Designing a Minibinder for an EthD Domain Protein

A tryptophan, the largest of side chains, sits on a helix at our site on the EthD domain-containing protein of Auricularia subglabra. Our binder has 75 residues and three helices. Every complex here is modelled, and every binding outcome is predicted rather than measured.

Target: MPQLVKLSLYIKRKEGVSMEFFHKHWSGEHAKIIMGLPIAQKVLVKYCQYHVNSQQLAALSAITKPVHFDGVAEFWGRSYEDLAAFISDPEFIRLVWPDGEKFLDTAASEAFIGYEAVKHEVKVESEM

Starting binder: DEEDEEELFLRLLEDEDMRRHFPFGGRIFLALVEAALEQAARSGDEDAQERLERLREMARRFLRRYRAFRRAEEQ

The predicted pose of the binder on its target:
Amino acid sequence: MPQLVKLSLYIKRKEGVSMEFFHKHWSGEHAKIIMGLPIAQKVLVKYCQYHVNSQQLAALSAITKPVHFDGVAEFWGRSYEDLAAFISDPEFIRLVWPDGEKFLDTAASEAFIGYEAVKHEVKVESEM
Amino acid sequence: DEEDEEELFLRLLEDEDMRRHFPFGGRIFLALVEAALEQAARSGDEDAQERLERLREMARRFLRRYRAFRRAEEQ
């Protein structure tokens, strides 16, 4: 069955790291390290980063409680086994974990595992 | 030694306090393995046995790296 599973990492910026460095490093070098792993090319169906916009979040706080995370890393796989293989890969451990220590507060970060149920989606920029 | 690793791994899946001793990435890995094991147990089909074997192999690799890390820290 083709229902994908998803790992969502709700991440908090490390103390002393600027918002500018956090977003730039995460989107750039950190992402390059992850996508350079053979295991990522083998098992990930999709990898997205949700970057929290602090300026617009502050404006939203007049309406609702803001979240306390700086971003969400999102990984889709075909099974929990595939995502487990991704996270436990020797090169992931060797390269991704130490790079994450440069800008992430892992003690303050949280994770969810589950799946998405898409209720609406519009095709965008199809070349048909 | 591999059998001892599997028993430790299974205990870690059942003991939330022990899981909190692992780094963040390790805790995520254990949660993913737990979810995969539940799927395999419910499945009951021939693919379930292959998934269980793969999960055991992943757990052994993870524990070997964890033990190697621990040994380096103790020296």

Each round alters the parent, the best design so far. Changed residues belong to the binder, and the residues they touch belong to the target.

Problem 1. Phe24, on helix 2, lies against target Leu9, Thr106 and Ser109 through Ala111. Arg65 meets Pro90 and Ile93, while Glu5 has no steady partner. How is binding affected by Glu5Asp, Phe24Trp and Arg65Pro?

Solution. Positively, by prediction, and this becomes the parent. The binder shifts, and Pro65 loses contact. Trp24 meets Trp97 and Ser109 and hydrogen-bonds to the Thr106 backbone. Its ring NH, which phenylalanine lacks, may help, though no change is isolated.

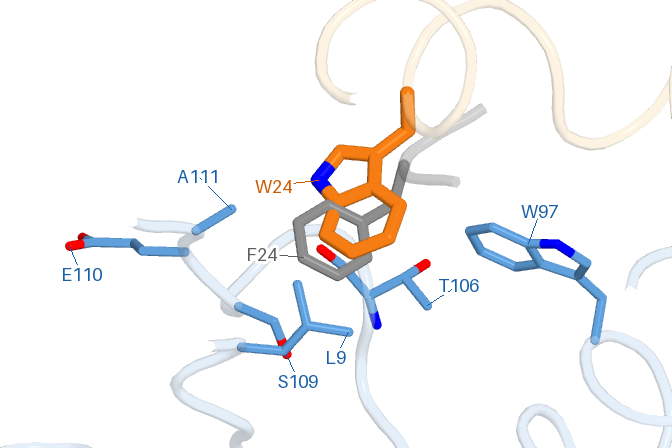
Phe24Trp near target Trp97, Thr106 and Ser109, with the old side chain gray, the new orange and target residues blue. Each close-up shows one of several predicted models, with close polar atoms joined by dashes; the text counts only contacts that most of the models share.

Problem 2. Leu8, on helix 1, touches target Pro90, and Gln39, on helix 2, touches Tyr80. Should we worry that Leu8Met and Gln39His might wreck binding?

Solution. Yes, binding is predicted to worsen greatly, so the parent stays. No reliable placement emerges, and the old contacts do not explain why.

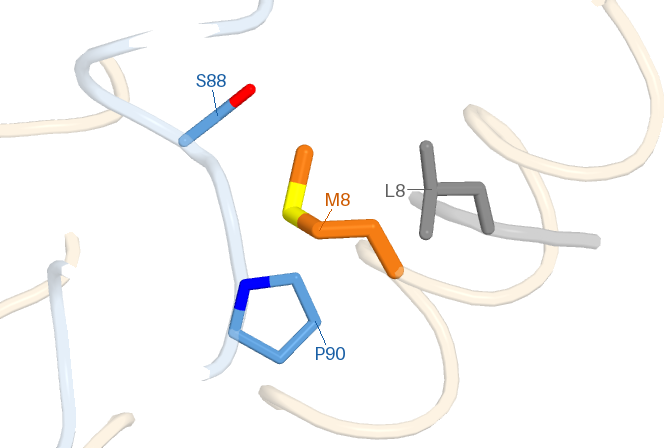
Leu8Met, overlaid on the parent's pose, near target Ser88 and Pro90.

Problem 3. On helix 2, Leu32 nestles among target Leu83, Ala84, Ile87 and Ile113, Gly25 grazes Ile87 and Trp97, and Ala35 meets Tyr80. Would Gly25Tyr, Leu32Lys and Ala35Met loosen the grip?

Solution. Yes, the predicted grip loosens sharply, and we keep the parent. The binder's position becomes uncertain. Burying lysine's charge in a hydrophobic patch is a likely cost, though the other changes add bulk.

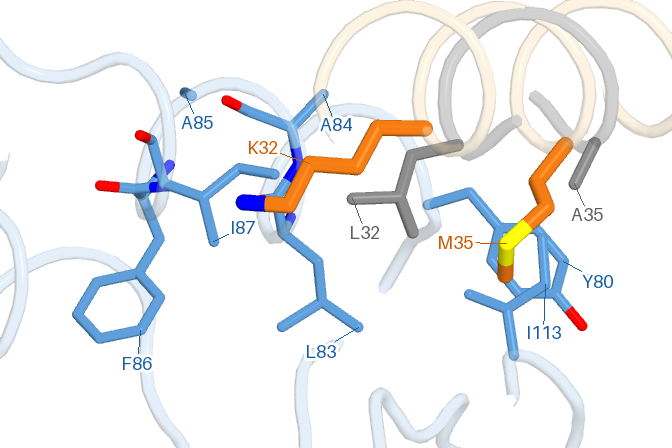
Leu32Lys and Ala35Met, overlaid on the parent's pose, near target Tyr80, Leu83 and Ile113.

Problem 4. His21 touches target Trp97 and hydrogen-bonds to Glu101. Leu8 meets Pro90, Leu52 meets Glu81, and Phe9 has no steady partner. What do Leu8Met, Phe9Thr, His21Val and Leu52Glu do to binding?

Solution. They greatly improve it in the model, and all carry forward. Val21 keeps both neighbours without the hydrogen bond, and Met8 reaches Arg94. Glu52 leaves Glu81, which trades a salt bridge with binder Arg51 for one with Arg54 and gains binder Leu55. This repacking may explain the gain.

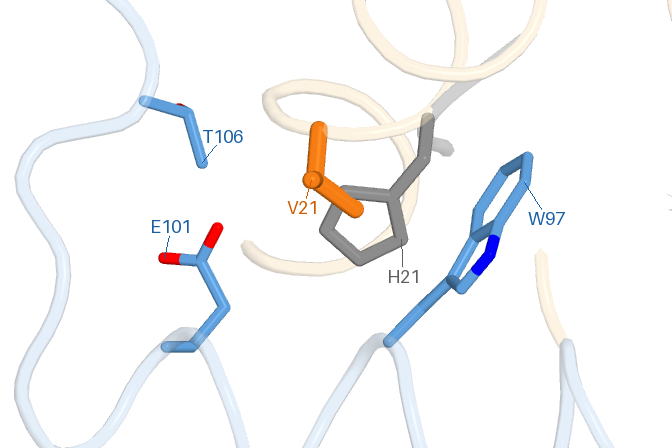
His21Val near target Trp97, Glu101 and Thr106.

Problem 5. Trp24 bonds to target Thr106 and touches Ser109, Gly25 skims Ile87 and Trp97, and Ala36 meets Tyr80 and Glu81. Are Trp24Val, Gly25Tyr and Ala36Val cause for worry?

Solution. Yes, predicted binding worsens, and the parent stands. Val24 touches Thr106 and Ala107, Tyr25 reaches Phe92 and Trp97, and Val36 keeps its partners. The new packing probably cannot replace tryptophan's large, hydrogen-bonding ring.

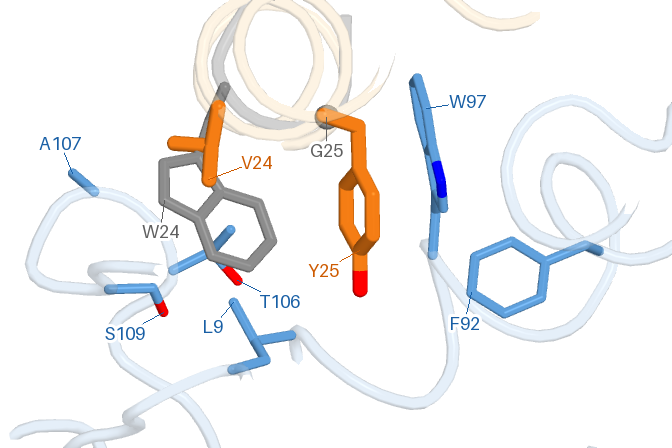
Trp24Val and Gly25Tyr near target Phe92, Trp97 and Thr106.

Problem 6. Asp4, on helix 1, and Pro23 and Leu37, on helix 2, make no lasting target contact. With Asp4Glu, Pro23Lys and Leu37Lys, would the binder lose grip?

Solution. No, its predicted grip tightens, giving a new parent. All three remain outside the interface, so the effect is presumably indirect. Binder Asp5 gains a salt bridge to target Arg94, and binder Met18 trades Trp97 for Glu101.

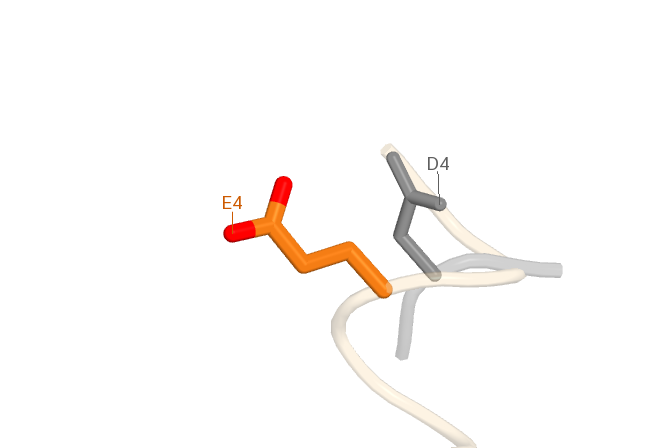
Asp4Glu, with no target residue close enough to draw.

Problem 7. Phe29, on helix 2, covers target Ala84, Ile87 and Ser88, while Gln39 rests on Tyr80. How does binding respond to Phe29Asn and Gln39Ser?

Solution. Very negatively, by prediction, and neither is kept. Asn29 retains only Ile87, Ser39 loses Tyr80, and binder Trp24 loses its bond to Thr106. These smaller polar side chains probably leave too much of the target helix uncovered.

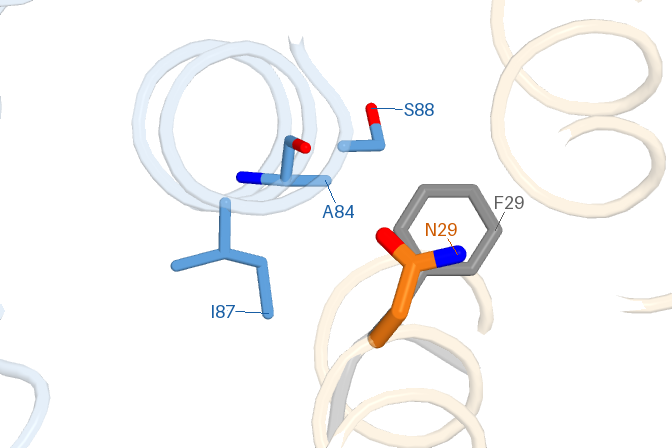
Phe29Asn near target Ala84, Ile87 and Ser88.

Problem 8. Asp5 touches target Pro90 and pairs with Arg94, Met18 meets Pro98 and Glu101, and Trp24 bonds to Thr106. Should we fear Asp5Phe, Met18Tyr and Trp24Tyr?

Solution. Yes, computed binding is far worse, and the parent remains. Phe5 gains Ile93 but forfeits the salt bridge, Tyr18 keeps only Pro98, and Tyr24 touches Thr106 and Ser109 without the hydrogen bond. The lost polar interactions may contribute.

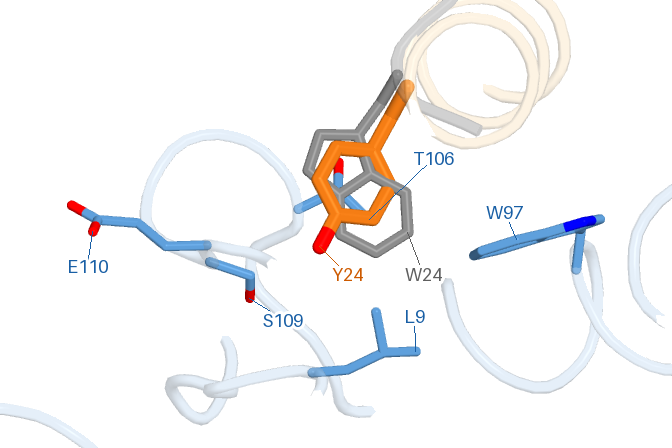
Trp24Tyr near target Leu9, Thr106 and Ser109.

Problem 9. Asp17 sits near target Glu101, a like charge. Trp24 holds Thr106 and Ser109, Ile28 fits against Leu7, Ile87 and Ala111, and Arg54 pairs with Glu81. Would Asp17Phe, Trp24Phe, Ile28Leu and Arg54Gln weaken the hold?

Solution. Yes, severely in the prediction, so we discard them. No dependable complex emerges. Removing a hydrogen-bond donor and a salt bridge while reshaping a hydrophobic contact plausibly outweighs any relief from repulsion.

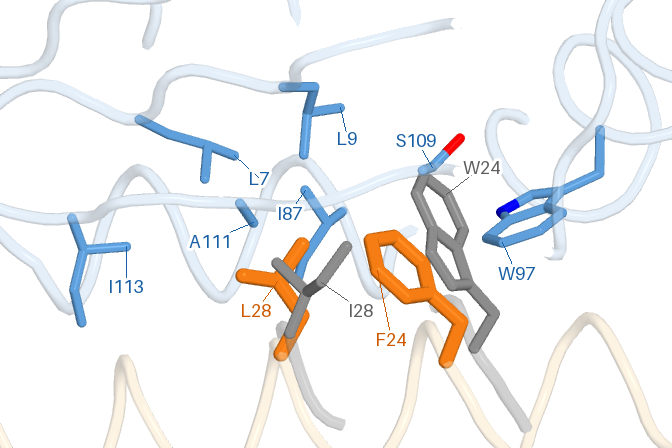
Ile28Leu and Trp24Phe near target Leu7, Leu9, Ile87 and Ala111.

Problem 10. Phe22 leans on target Trp97, Phe29 on Ala84, Ile87 and Ser88, and Gln39 on Tyr80. How is binding affected by Phe22Thr, Phe29Tyr and Gln39Glu?

Solution. Predicted binding falls steeply, and the parent stays. Tyr29 keeps its neighbours, but Thr22 releases Trp97, and Glu39 only brushes Ser79 and Tyr80. Poorer packing around both target rings may be responsible, though tyrosine's added hydroxyl could also matter.

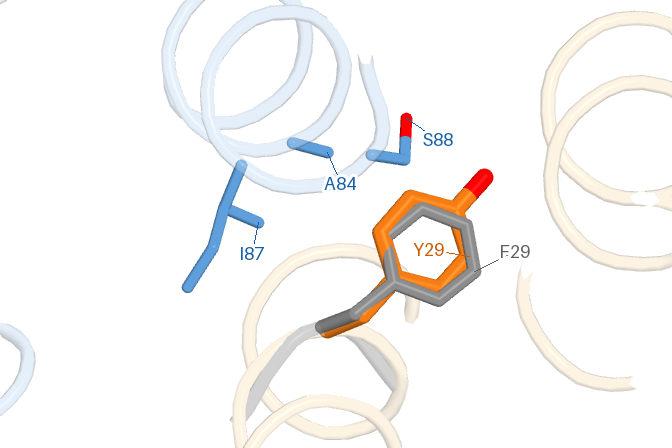
Phe29Tyr near target Ala84, Ile87 and Ser88.

Problem 11. Met18 touches target Pro98 and Glu101, while Ile28 and Leu32 cover the patch around Leu7, Ile87 and Ile113. Should we worry about Met18Asn, Ile28Ala and Leu32Val?

Solution. Yes, much weaker binding is expected, and none carries forward. The binder cannot be placed with confidence. Each change removes hydrophobic surface, probably leaving the interface underfilled.

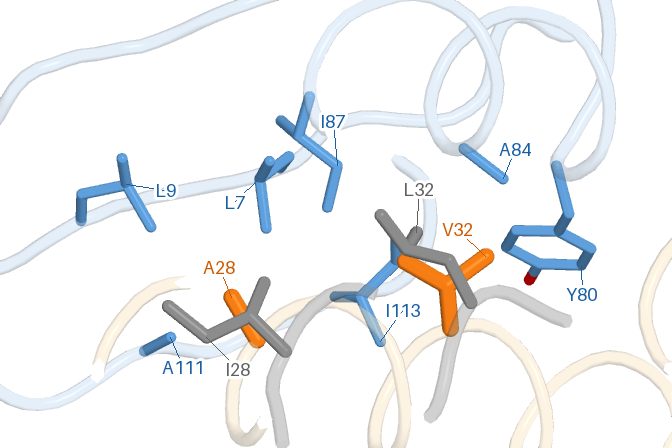
Leu32Val and Ile28Ala near target Leu7, Ile87 and Ile113.

Problem 12. Glu6, on helix 1, has no steady partner, and Asp17, on helix 2, lies near target Glu101. Would a variant with Glu6Ala and Asp17Gly lose grip?

Solution. No, its modelled grip tightens, and it becomes the parent. Ala6 stays clear, Gly17 grazes Glu101, and binder Met18 regains Trp97, although binder Asp5 loses its salt bridge. Relieving repulsion between two carboxylates is a reasonable explanation, but the changes are not separated.

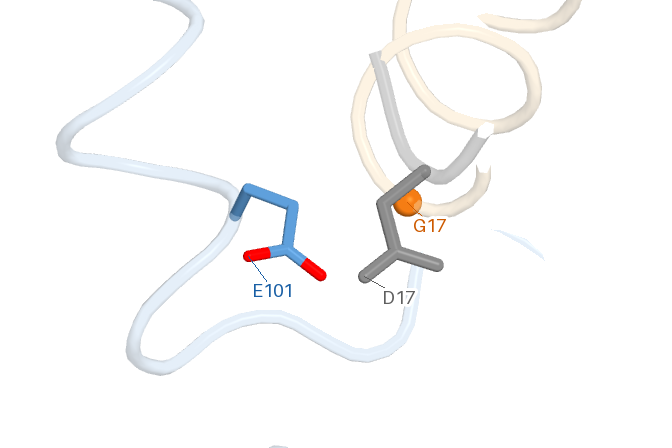
Asp17Gly near target Glu101.

Problem 13. Trp24 now touches target Leu9 and bonds to the backbones of Thr106 and Ser109. Thr9 skims Ile93, Ala36 meets Tyr80 and Glu81, and Leu55 meets Glu81. What happens to binding with Thr9Asn, Trp24His, Ala36Ile and Leu55Met?

Solution. It is predicted to suffer greatly, so the parent stands. Without a trustworthy placement, we can only suggest that histidine cannot span tryptophan's contacts, or that isoleucine crowds target Tyr80.

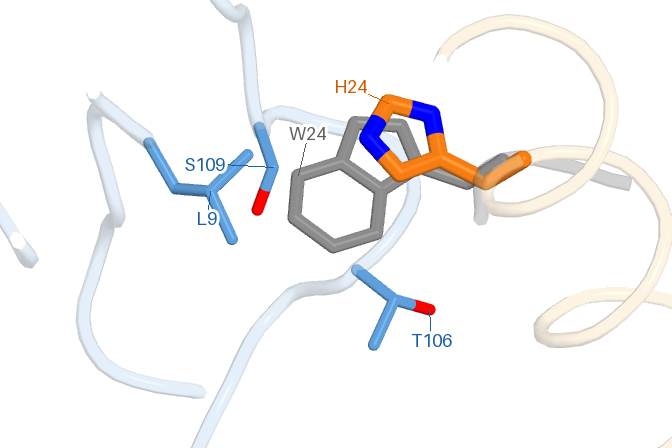
Trp24His near target Leu9, Thr106 and Ser109.

Problem 14. Phe22 touches target Trp97, Ala31 brushes Ile113, Gln39 rests on Tyr80 and bonds to its backbone, and Arg64 has no steady partner. Might Phe22Leu, Ala31Gly, Gln39His and Arg64Ala wreck binding?

Solution. No, they seem to leave predicted binding about the same, and we keep the parent. Leu22 still covers Trp97, while His39 only grazes Tyr80. Binder Trp24 loses its Thr106 bond but gains Trp97 and Glu110, so gains may offset losses.

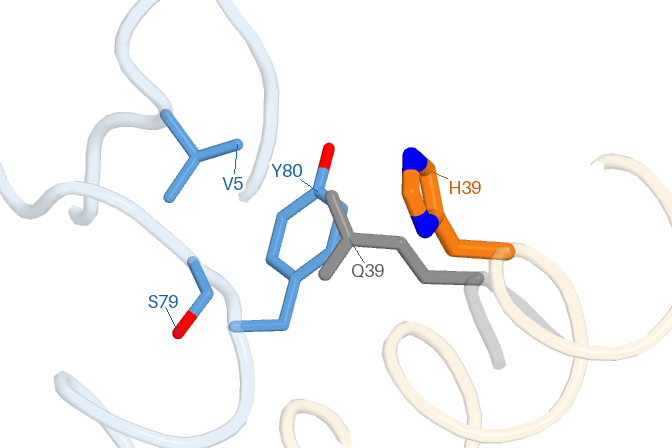
Gln39His near target Val5, Ser79 and Tyr80.

Problem 15. Met18 stretches across target Trp97, Pro98 and Glu101, and Ala31 lightly touches Ile113. Would Met18Ile and Ala31Gly loosen the grip?

Solution. Yes, the predicted grip loosens, and both are dropped. Gly31 still skims Ile113, but Ile18 misses Trp97, and binder Trp24 loses its Thr106 bond. Branched isoleucine may lack methionine's flexible reach.

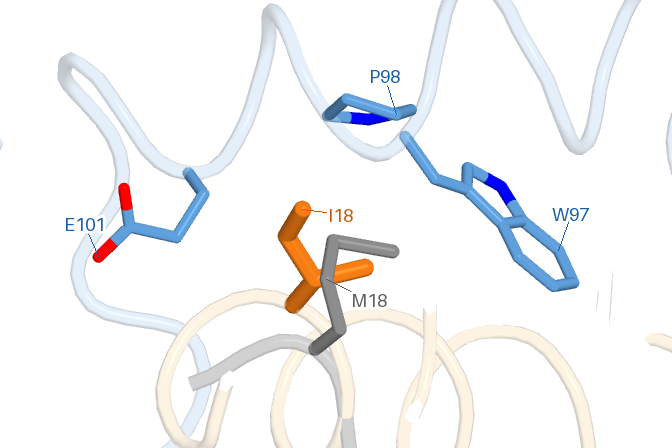
Met18Ile near target Trp97, Pro98 and Glu101.

Problem 16. Met8 meets target Arg94, and Trp24 holds Leu9, Thr106 and Ser109. Ala31 grazes Ile113, and Phe62, on helix 3, covers Ser88, Ile93 and Trp97. How do Met8Gly, Trp24Ser, Ala31Val and Phe62Tyr affect binding?

Solution. Negatively, by prediction, and the parent stays. Val31 and Tyr62 keep their neighbours, but Gly8 scarcely reaches Arg94, Ser24 only brushes Thr106, and binder Ile28 loses target Leu7. The two shortened side chains are the likelier cause.

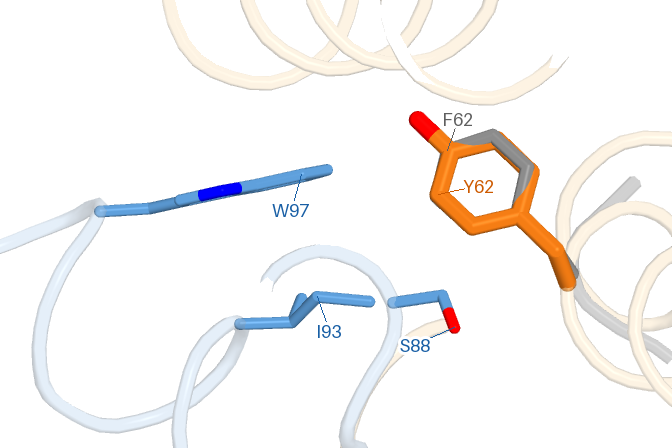
Phe62Tyr near target Ser88, Ile93 and Trp97.

The best design comes from round 12 and carries the changes of rounds 1, 4, 6 and 12. It is predicted to bind far better than the start, with a confidently modelled interface.

Final binder: DEEEDAEMTLRLLEDEGMRRVFKWGGRIFLALVEAAKEQAARSGDEDAQEREERLREMARRFLRPYRAFRRAEEQ

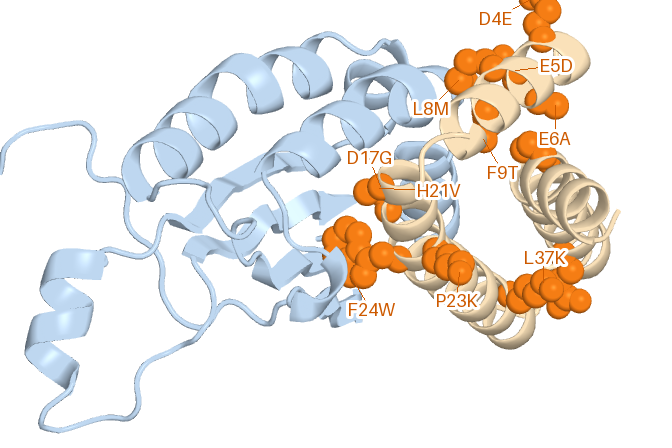
The final complex, with the target pale blue, the binder pale orange and side chains that differ from the start as orange spheres.

What, then, does this target want? The predictions favor a hydrophobic face on binder helix 2, with Ile28, Phe29 and Leu32 surrounding target Ile87. They favor tryptophan at binder position 24, bonding to the backbone of the target's Thr106 and Ser109 loop. Target Trp97 is best surrounded by nonpolar side chains: binder Met18, Val21, Phe62 and Phe22, where leucine also appears tolerable. At the other end, binder Ala35, Ala36 and Gln39 cover target Tyr80, and binder Arg54 pairs with target Glu81.

The predictions discourage shrinking or charging the hydrophobic face, replacing binder Trp24, and placing an acid beside target Glu101. Because every round combines changes, each of these preferences remains an inference.